# Nanobody replacements against an ODP domain-containing protein

The target is an ODP domain-containing protein from Nitrososphaeria.

Target sequence: MSTGRRKFKFIMTPHVHHWDSMMIFEETTKSLFTSDLFIQPGDNKPVSSDDLSESMVKLYQAVGIFASEQPVRQTVQRLARLKPEMVYPMHGSCFDSSMFPKYEDALMKNQFAFTNMLLGQKLEVS

Starting nanobody, numbered sequentially along its chain: QVQLVESGGGLVQAEGSLRLSCLVSGDIPDDAIMGWYRQAPGKQREFVARIDDEGKRIYADSVRGRFTISKDNSKKTLYLQMGSLQPEDTAVYYCRLLDDDDYWGQGTQVTVSS

Here is the predicted structure of the unmutated complex.
Amino acid sequence: MSTGRRKFKFIMTPHVHHWDSMMIFEETTKSLFTSDLFIQPGDNKPVSSDDLSESMVKLYQAVGIFASEQPVRQTVQRLARLKPEMVYPMHGSCFDSSMFPKYEDALMKNQFAFTNMLLGQKLEVS
Amino acid sequence: QVQLVESGGGLVQAEGSLRLSCLVSGDIPDDAIMGWYRQAPGKQREFVARIDDEGKRIYADSVRGRFTISKDNSKKTLYLQMGSLQPEDTAVYYCRLLDDDDYWGQGTQVTVSS
């Protein structure tokens, strides 16, 4: 009888949103546990094929847990290269690889850092 | 450094087809993720299609079944075969390559007339 062994990769994600933050990638199922990244509000289905990326961005704009977009955007690009099959945020719906590009793109093109909200200034993106 | 040059855009009638190409200058990294994005006038850029190093393809819902992404590493070229084109597909189409850095092309215009 074979007992399965899972392998976990710990991913340091400084400033997403704590300086010592990390995420977990389980290599057998390609499951990515993203803590505060990709969370969305409300009691949605445990796994959803609905595009909740706008709700995610609005939540970040409302709560203001990220100081800057750049560490978040850099982290998301690193995570994309892990090619996760499933993503498990700490709150909200989990989603599969087919949805990942929509959530990535929402973080790459929107402003959600609390410096924009606290100062009331828009950052120009060129 | 990597540079991306799109080609194959143009004017086409509704229900027509186009094939976009994206030539990569330099070597494509083994683990690079490549994709197509588009931006219609007055709209935000949106995801169209993505292909990873293992050949797994992901499509936006609006194009699934009509568009096919592929790549030929020996020719250093990413393709987007677009079929059953509709006026709503009118946009500038951008090639993207993500490795340690995020590279974008300058875009190619696709215009679908009714």

All structures and binding effects here are computed predictions, not measurements.

## Mutant 1

Do I33E and R96Y compromise recognition of the target?

Prediction: Yes, recognition is compromised. In the parent, CDR1 residue I33 rests against target A80 and R81, while R96 in CDR3 forms a salt bridge with target E104. The mutant cannot be placed reliably, so its contacts are unknown. Charging a nonpolar contact or removing the ion pair could each be responsible.

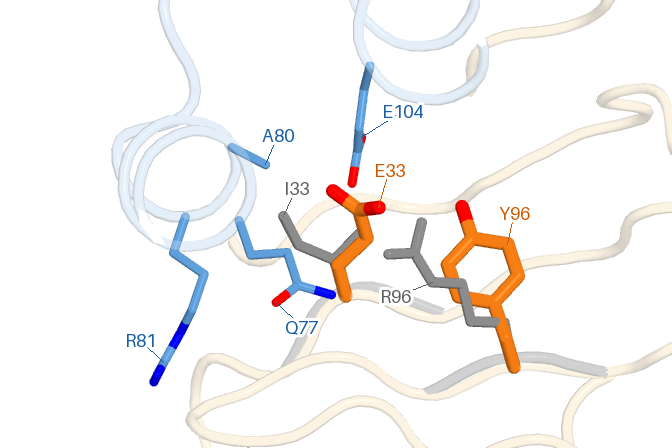
I33E and R96Y overlaid on the parent's pose near target A80, R81 and E104, with old side chains gray, new ones orange and target residues blue. Only one of the repeated predictions is pictured each time, with dashes for its possible hydrogen bonds; the description keeps to bonds found in a majority of the models.

## Mutant 2

How do I33T, K56Y and R96K affect affinity for the target?

Prediction: Affinity decreases. The parent's K56, in CDR2, pairs with target E85 and hydrogen-bonds to target S97. Tyrosine removes that charge, threonine offers less nonpolar surface at 33, and lysine shortens the reach at 96. No dependable pose emerges, and the three effects cannot be separated.

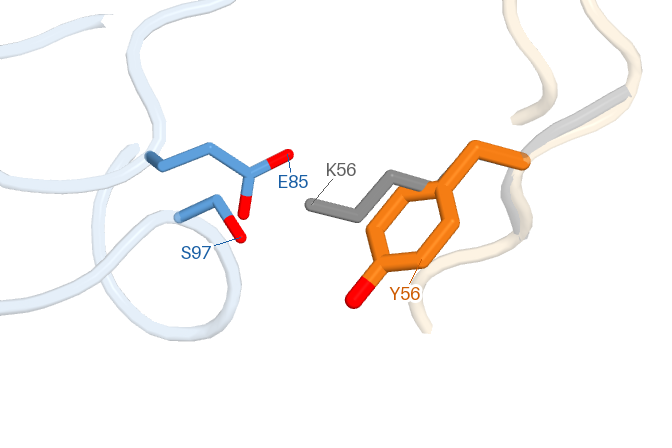
K56Y overlaid on the parent's pose beside target E85 and S97.

## Mutant 3

What's D52K likely to do to binding?

Prediction: Likely diminish it. CDR2 residue D52 lies against target K83. The new arrangement is uncertain, but a second lysine here would plausibly cause repulsion.

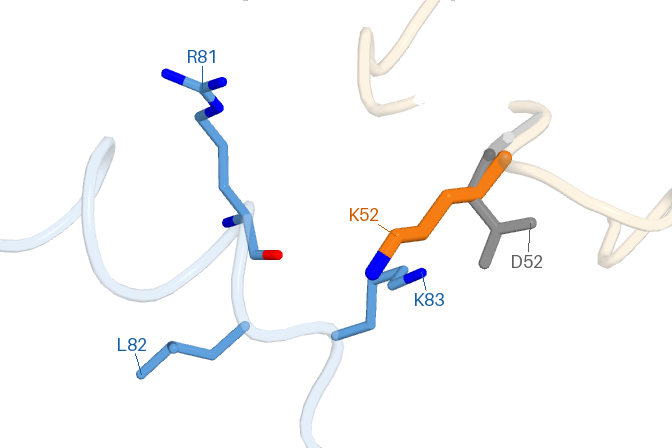
D52K overlaid on the parent's pose beside target R81, L82 and K83.

## Mutant 4

Does R50L compromise recognition?

Prediction: Yes, recognition suffers. R50 in CDR2 touches target P101 and forms a salt bridge with target E104. Leucine, whose contacts remain unresolved, gives up the charge and may be too small to compensate through packing.

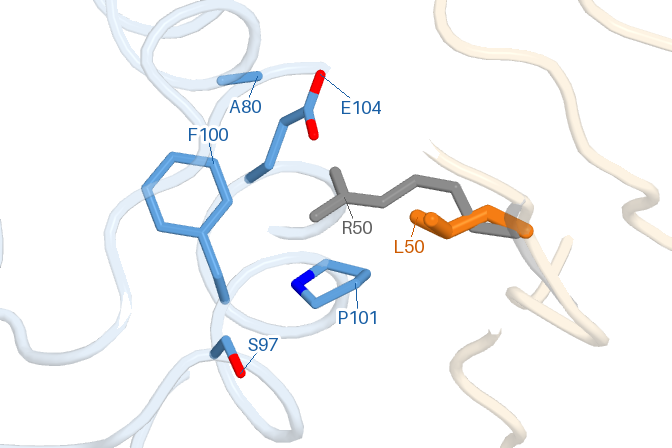
R50L overlaid on the parent's pose near target A80, F100, P101 and E104.

## Mutant 5

What effect do D53T and L98A have on affinity?

Prediction: Affinity decreases. In the parent, D53 in CDR2 pairs with target K83, and L98 in CDR3 leans on target Q77. The mutant has no reliable pose; the lost charge, the smaller side chain or both may be the cause.

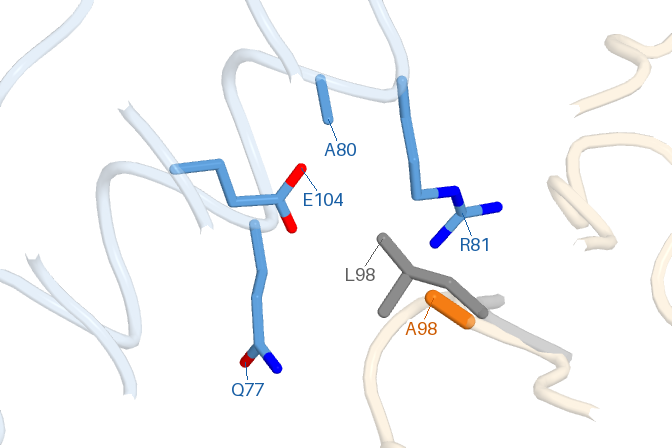
L98A overlaid on the parent's pose near target Q77, A80 and R81.

## Mutant 6

What are R50K, R96P and L98V likely to do to binding?

Prediction: Likely diminish it. Both binder arginines that pair with target E104 are replaced, and the side chain against target Q77 shrinks. Proline may also distort the base of CDR3, but the new contacts are unknown and no single replacement can be blamed.

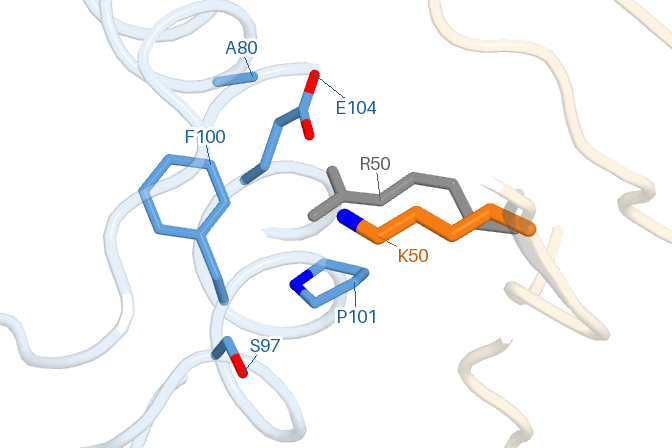
R50K overlaid on the parent's pose near target F100, P101 and E104.

## Mutant 7

Do E54Y and L98V compromise recognition?

Prediction: Yes, recognition is compromised. Tyrosine cannot keep the salt bridge from CDR2 residue E54 to target K83, and valine may reach target Q77 less well than leucine. The modelled complex is too uncertain to confirm either explanation.

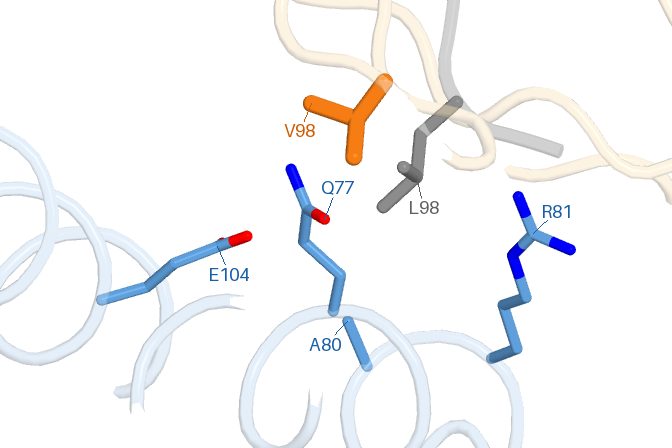
L98V near target Q77, A80, R81 and E104.

## Mutant 8

How does E54Q affect affinity?

Prediction: Affinity decreases. Glutamine is about the size of glutamate but lacks the charge that pairs with target K83. Although the mutant's pose is unsettled, this single replacement suggests that the charge matters in this parent.

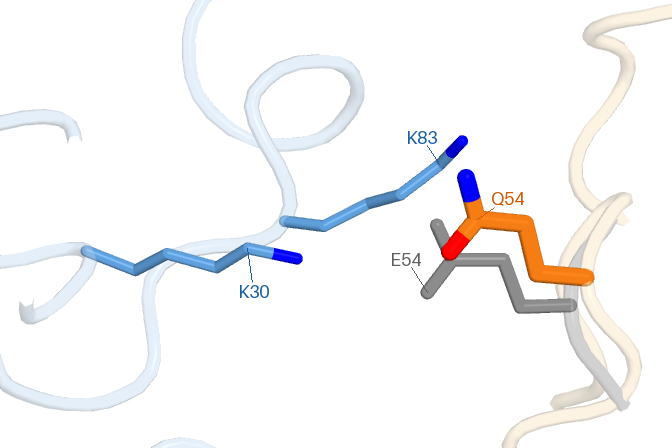
E54Q near target K30 and K83.

## Mutant 9

What are D31Y, I33D and R96I likely to do to binding?

Prediction: Likely weaken it. The parent has salt bridges from D31 in CDR1 to target R81 and from R96 to target E104. Both binder charges disappear, while an acid replaces the isoleucine against target A80. No trustworthy pose shows which change matters most.

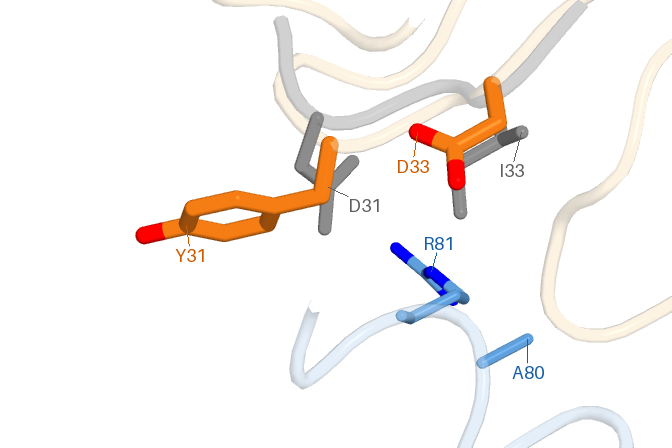
I33D and D31Y overlaid on the parent's pose beside target A80 and R81.

## Mutant 10

Do D31Y and K56Y compromise recognition?

Prediction: Yes, recognition worsens. Neutral rings replace charged partners of target R81 and E85. Where the rings settle is unclear, but they apparently fail to make up for the salt bridges.

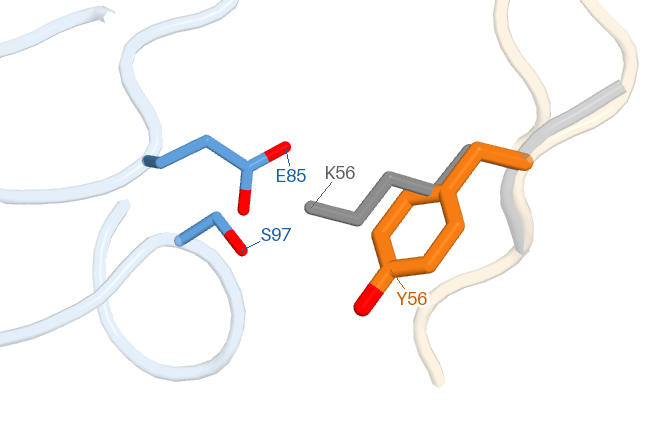
K56Y overlaid on the parent's pose near target E85 and S97.

## Mutant 11

What effect do I58Y and L98S have on affinity?

Prediction: Affinity increases, and this mutant becomes the parent. In CDR2, I58 touches target S97, S98 and P101, whereas tyrosine keeps only the S97 contact. At binder position 98, serine trades leucine's packing against target Q77 for a hydrogen bond to it.

Elsewhere, binder D31 gains packing against target R81, and binder D102 loses its hydrogen bond to target Q77. A small hydroxyl plausibly suits that glutamine, although the paired replacements prevent assigning credit.

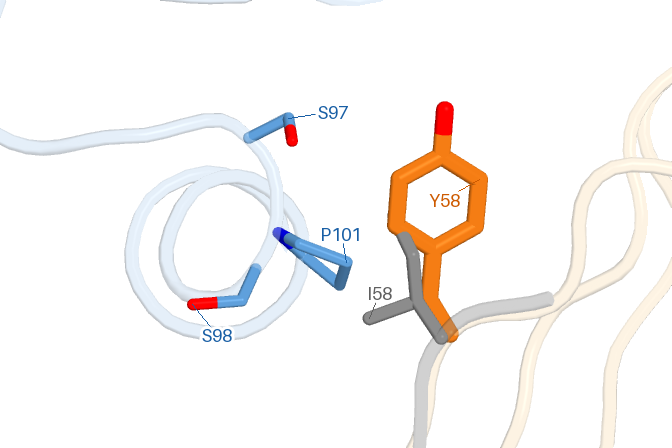
I58Y beside target S97, S98 and P101.

## Mutant 12

What's S98D in the binder likely to do to binding?

Prediction: Likely diminish it greatly. The serine that hydrogen-bonds to target Q77 is gone, and the mutant finds no convincing pose. Aspartate may be repelled by nearby target E104, or be costly to shield from water.

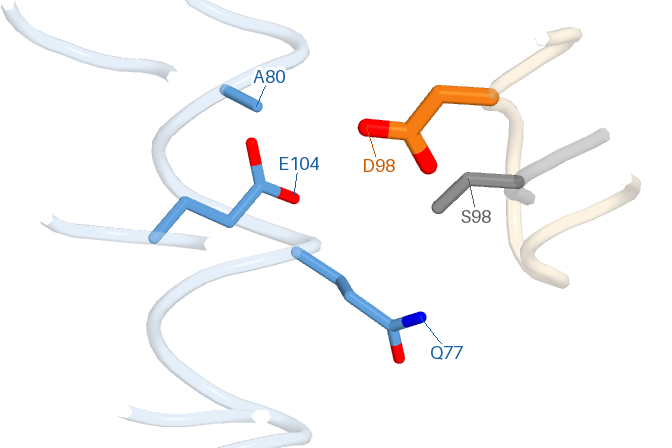
S98D near target Q77, A80 and E104.

## Mutant 13

Does R50W compromise recognition?

Prediction: No, recognition improves greatly, and W50 is carried forward. Arginine touches target P101 and forms a salt bridge with E104. Tryptophan gives up that bridge but lies against target A80, F100, P101 and E104, while binder Y58 gains contact with P101.

The broad indole ring probably fills this patch better than arginine does. Since leucine fared worse in the starting design, hydrophobicity alone seems insufficient: size and shape appear to count.

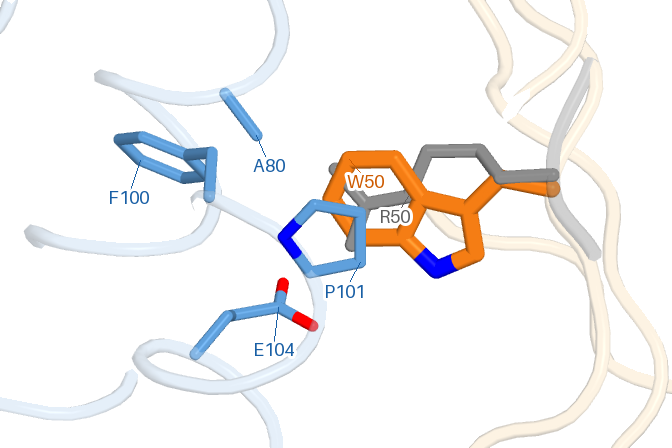
R50W among target A80, F100, P101 and E104.

## Mutant 14

How do D31Y, I33V and D99E affect affinity?

Prediction: Affinity decreases sharply. All three parent residues meet target R81: D31 through a salt bridge and packing, I33 through packing, and D99 in CDR3 through a backbone hydrogen bond. Disturbing this cluster is a plausible cause, though the new contacts cannot be established.

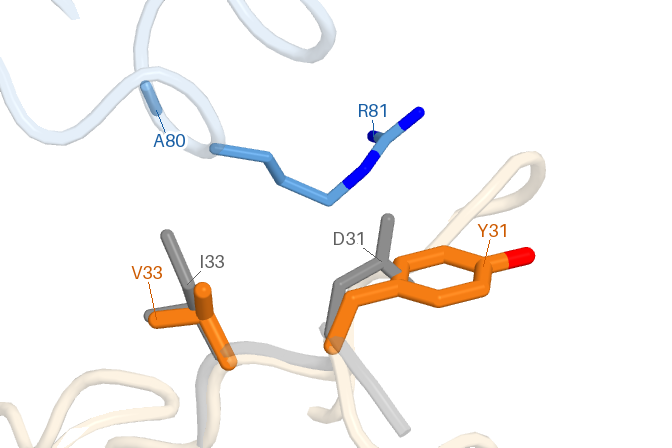
D31Y and I33V overlaid on the parent's pose beside target A80 and R81.

## Mutant 15

What are Y58M and D99E likely to do to binding?

Prediction: Likely diminish it greatly. The parent's Y58 rests on target S97 and P101, and its D99 makes backbone hydrogen bonds with target Q77 and R81. Methionine could in principle still pack, and glutamate keeps the charge. With no reliable pose, the contacts do not explain so large a loss.

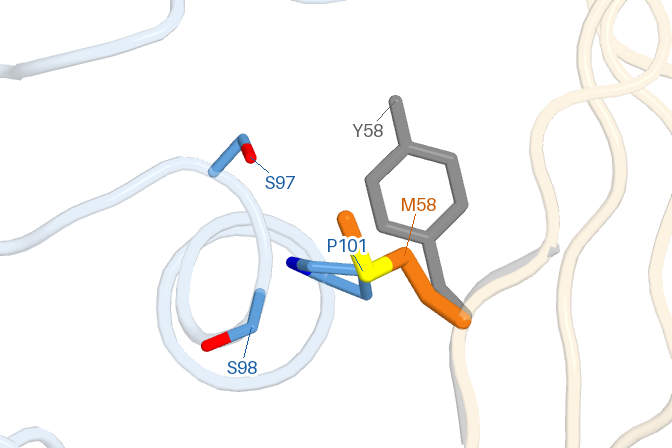
Y58M overlaid on the parent's pose beside target S97, S98 and P101.

## Mutant 16

Do P29A, M34L and Y58I compromise recognition?

Prediction: No, recognition improves, and all three replacements enter the parent. The restored isoleucine keeps tyrosine's contacts with target S97 and P101 and regains target S98. CDR1 positions 29 and 34 make no consistent target contact before or after, but might influence the loop's shape, so I58 cannot take sole credit.

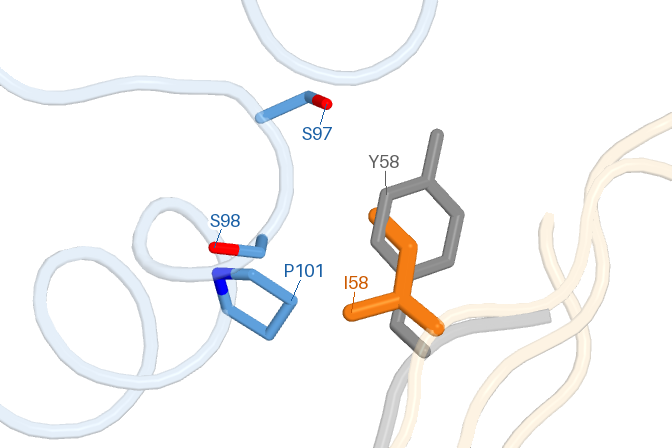
Y58I beside target S97, S98 and P101.

## Mutant 17

What effect does W50R have on affinity?

Prediction: Affinity decreases, so the parent keeps W50. Arginine recovers the salt bridge with target E104 and still touches P101, but loses target A80 and F100. This reversal supports the inference that broad packing is worth more here than the ion pair.

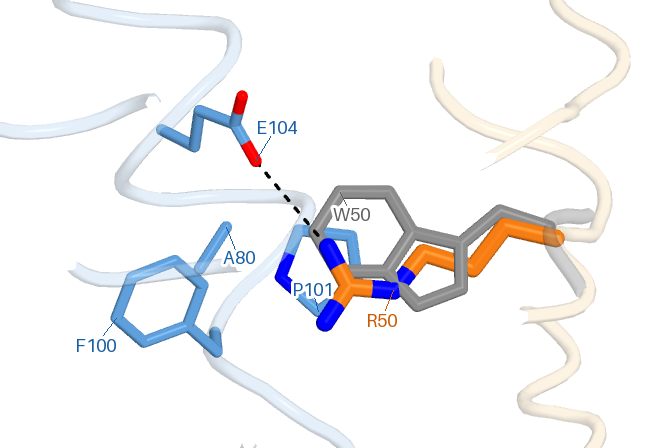
W50R among target A80, F100, P101 and E104.

## What the target wants from a binder

The best design is mutant 16, which differs from the start by P29A, M34L, R50W and L98S. It is predicted to bind far better than the start, with a confidently modelled interface.

Final sequence: QVQLVESGGGLVQAEGSLRLSCLVSGDIADDAILGWYRQAPGKQREFVAWIDDEGKRIYADSVRGRFTISKDNSKKTLYLQMGSLQPEDTAVYYCRLSDDDDYWGQGTQVTVSS

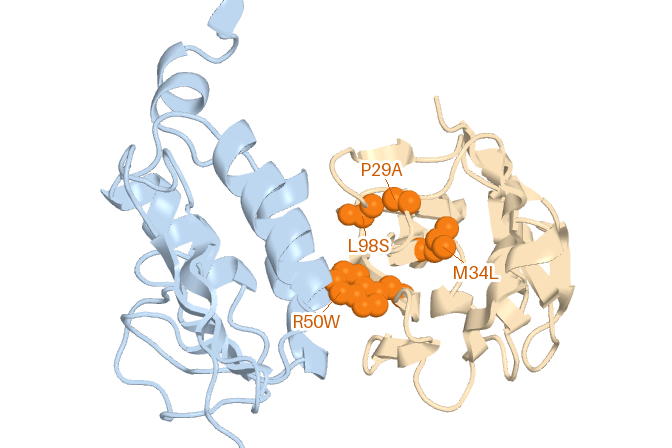
The final complex, with the target pale blue, the binder pale orange and side chains that differ from the start as orange spheres.

The predictions favor a large aromatic side chain, tryptophan, at binder position 50, covering target A80, F100, P101 and E104. They also favor a small, neutral hydrogen-bonding serine at 98, facing target Q77, and isoleucines for packing at 33 and 58, though these preferences rest largely on combined replacements.

Around this center, they favor complementary charges. Binder D31 and D100 pair with target R81, while binder D52, D53 and E54 surround target K83, with D53 supplying the salt bridge in the final model. Binder K56, R96 and R45 pair with target E85, E104 and D105, respectively. Framework residues Y37, Q44 and F47 add further contacts, although no replacement tests them.

The predictions disfavor a positive charge at binder position 52, a neutralized 54, an acid at 98, and leucine or arginine in place of tryptophan at 50. Replacing binder D31, I33, K56, R96 or D99 also calls for caution: every mutant that does so is predicted to bind worse, though always with other replacements present.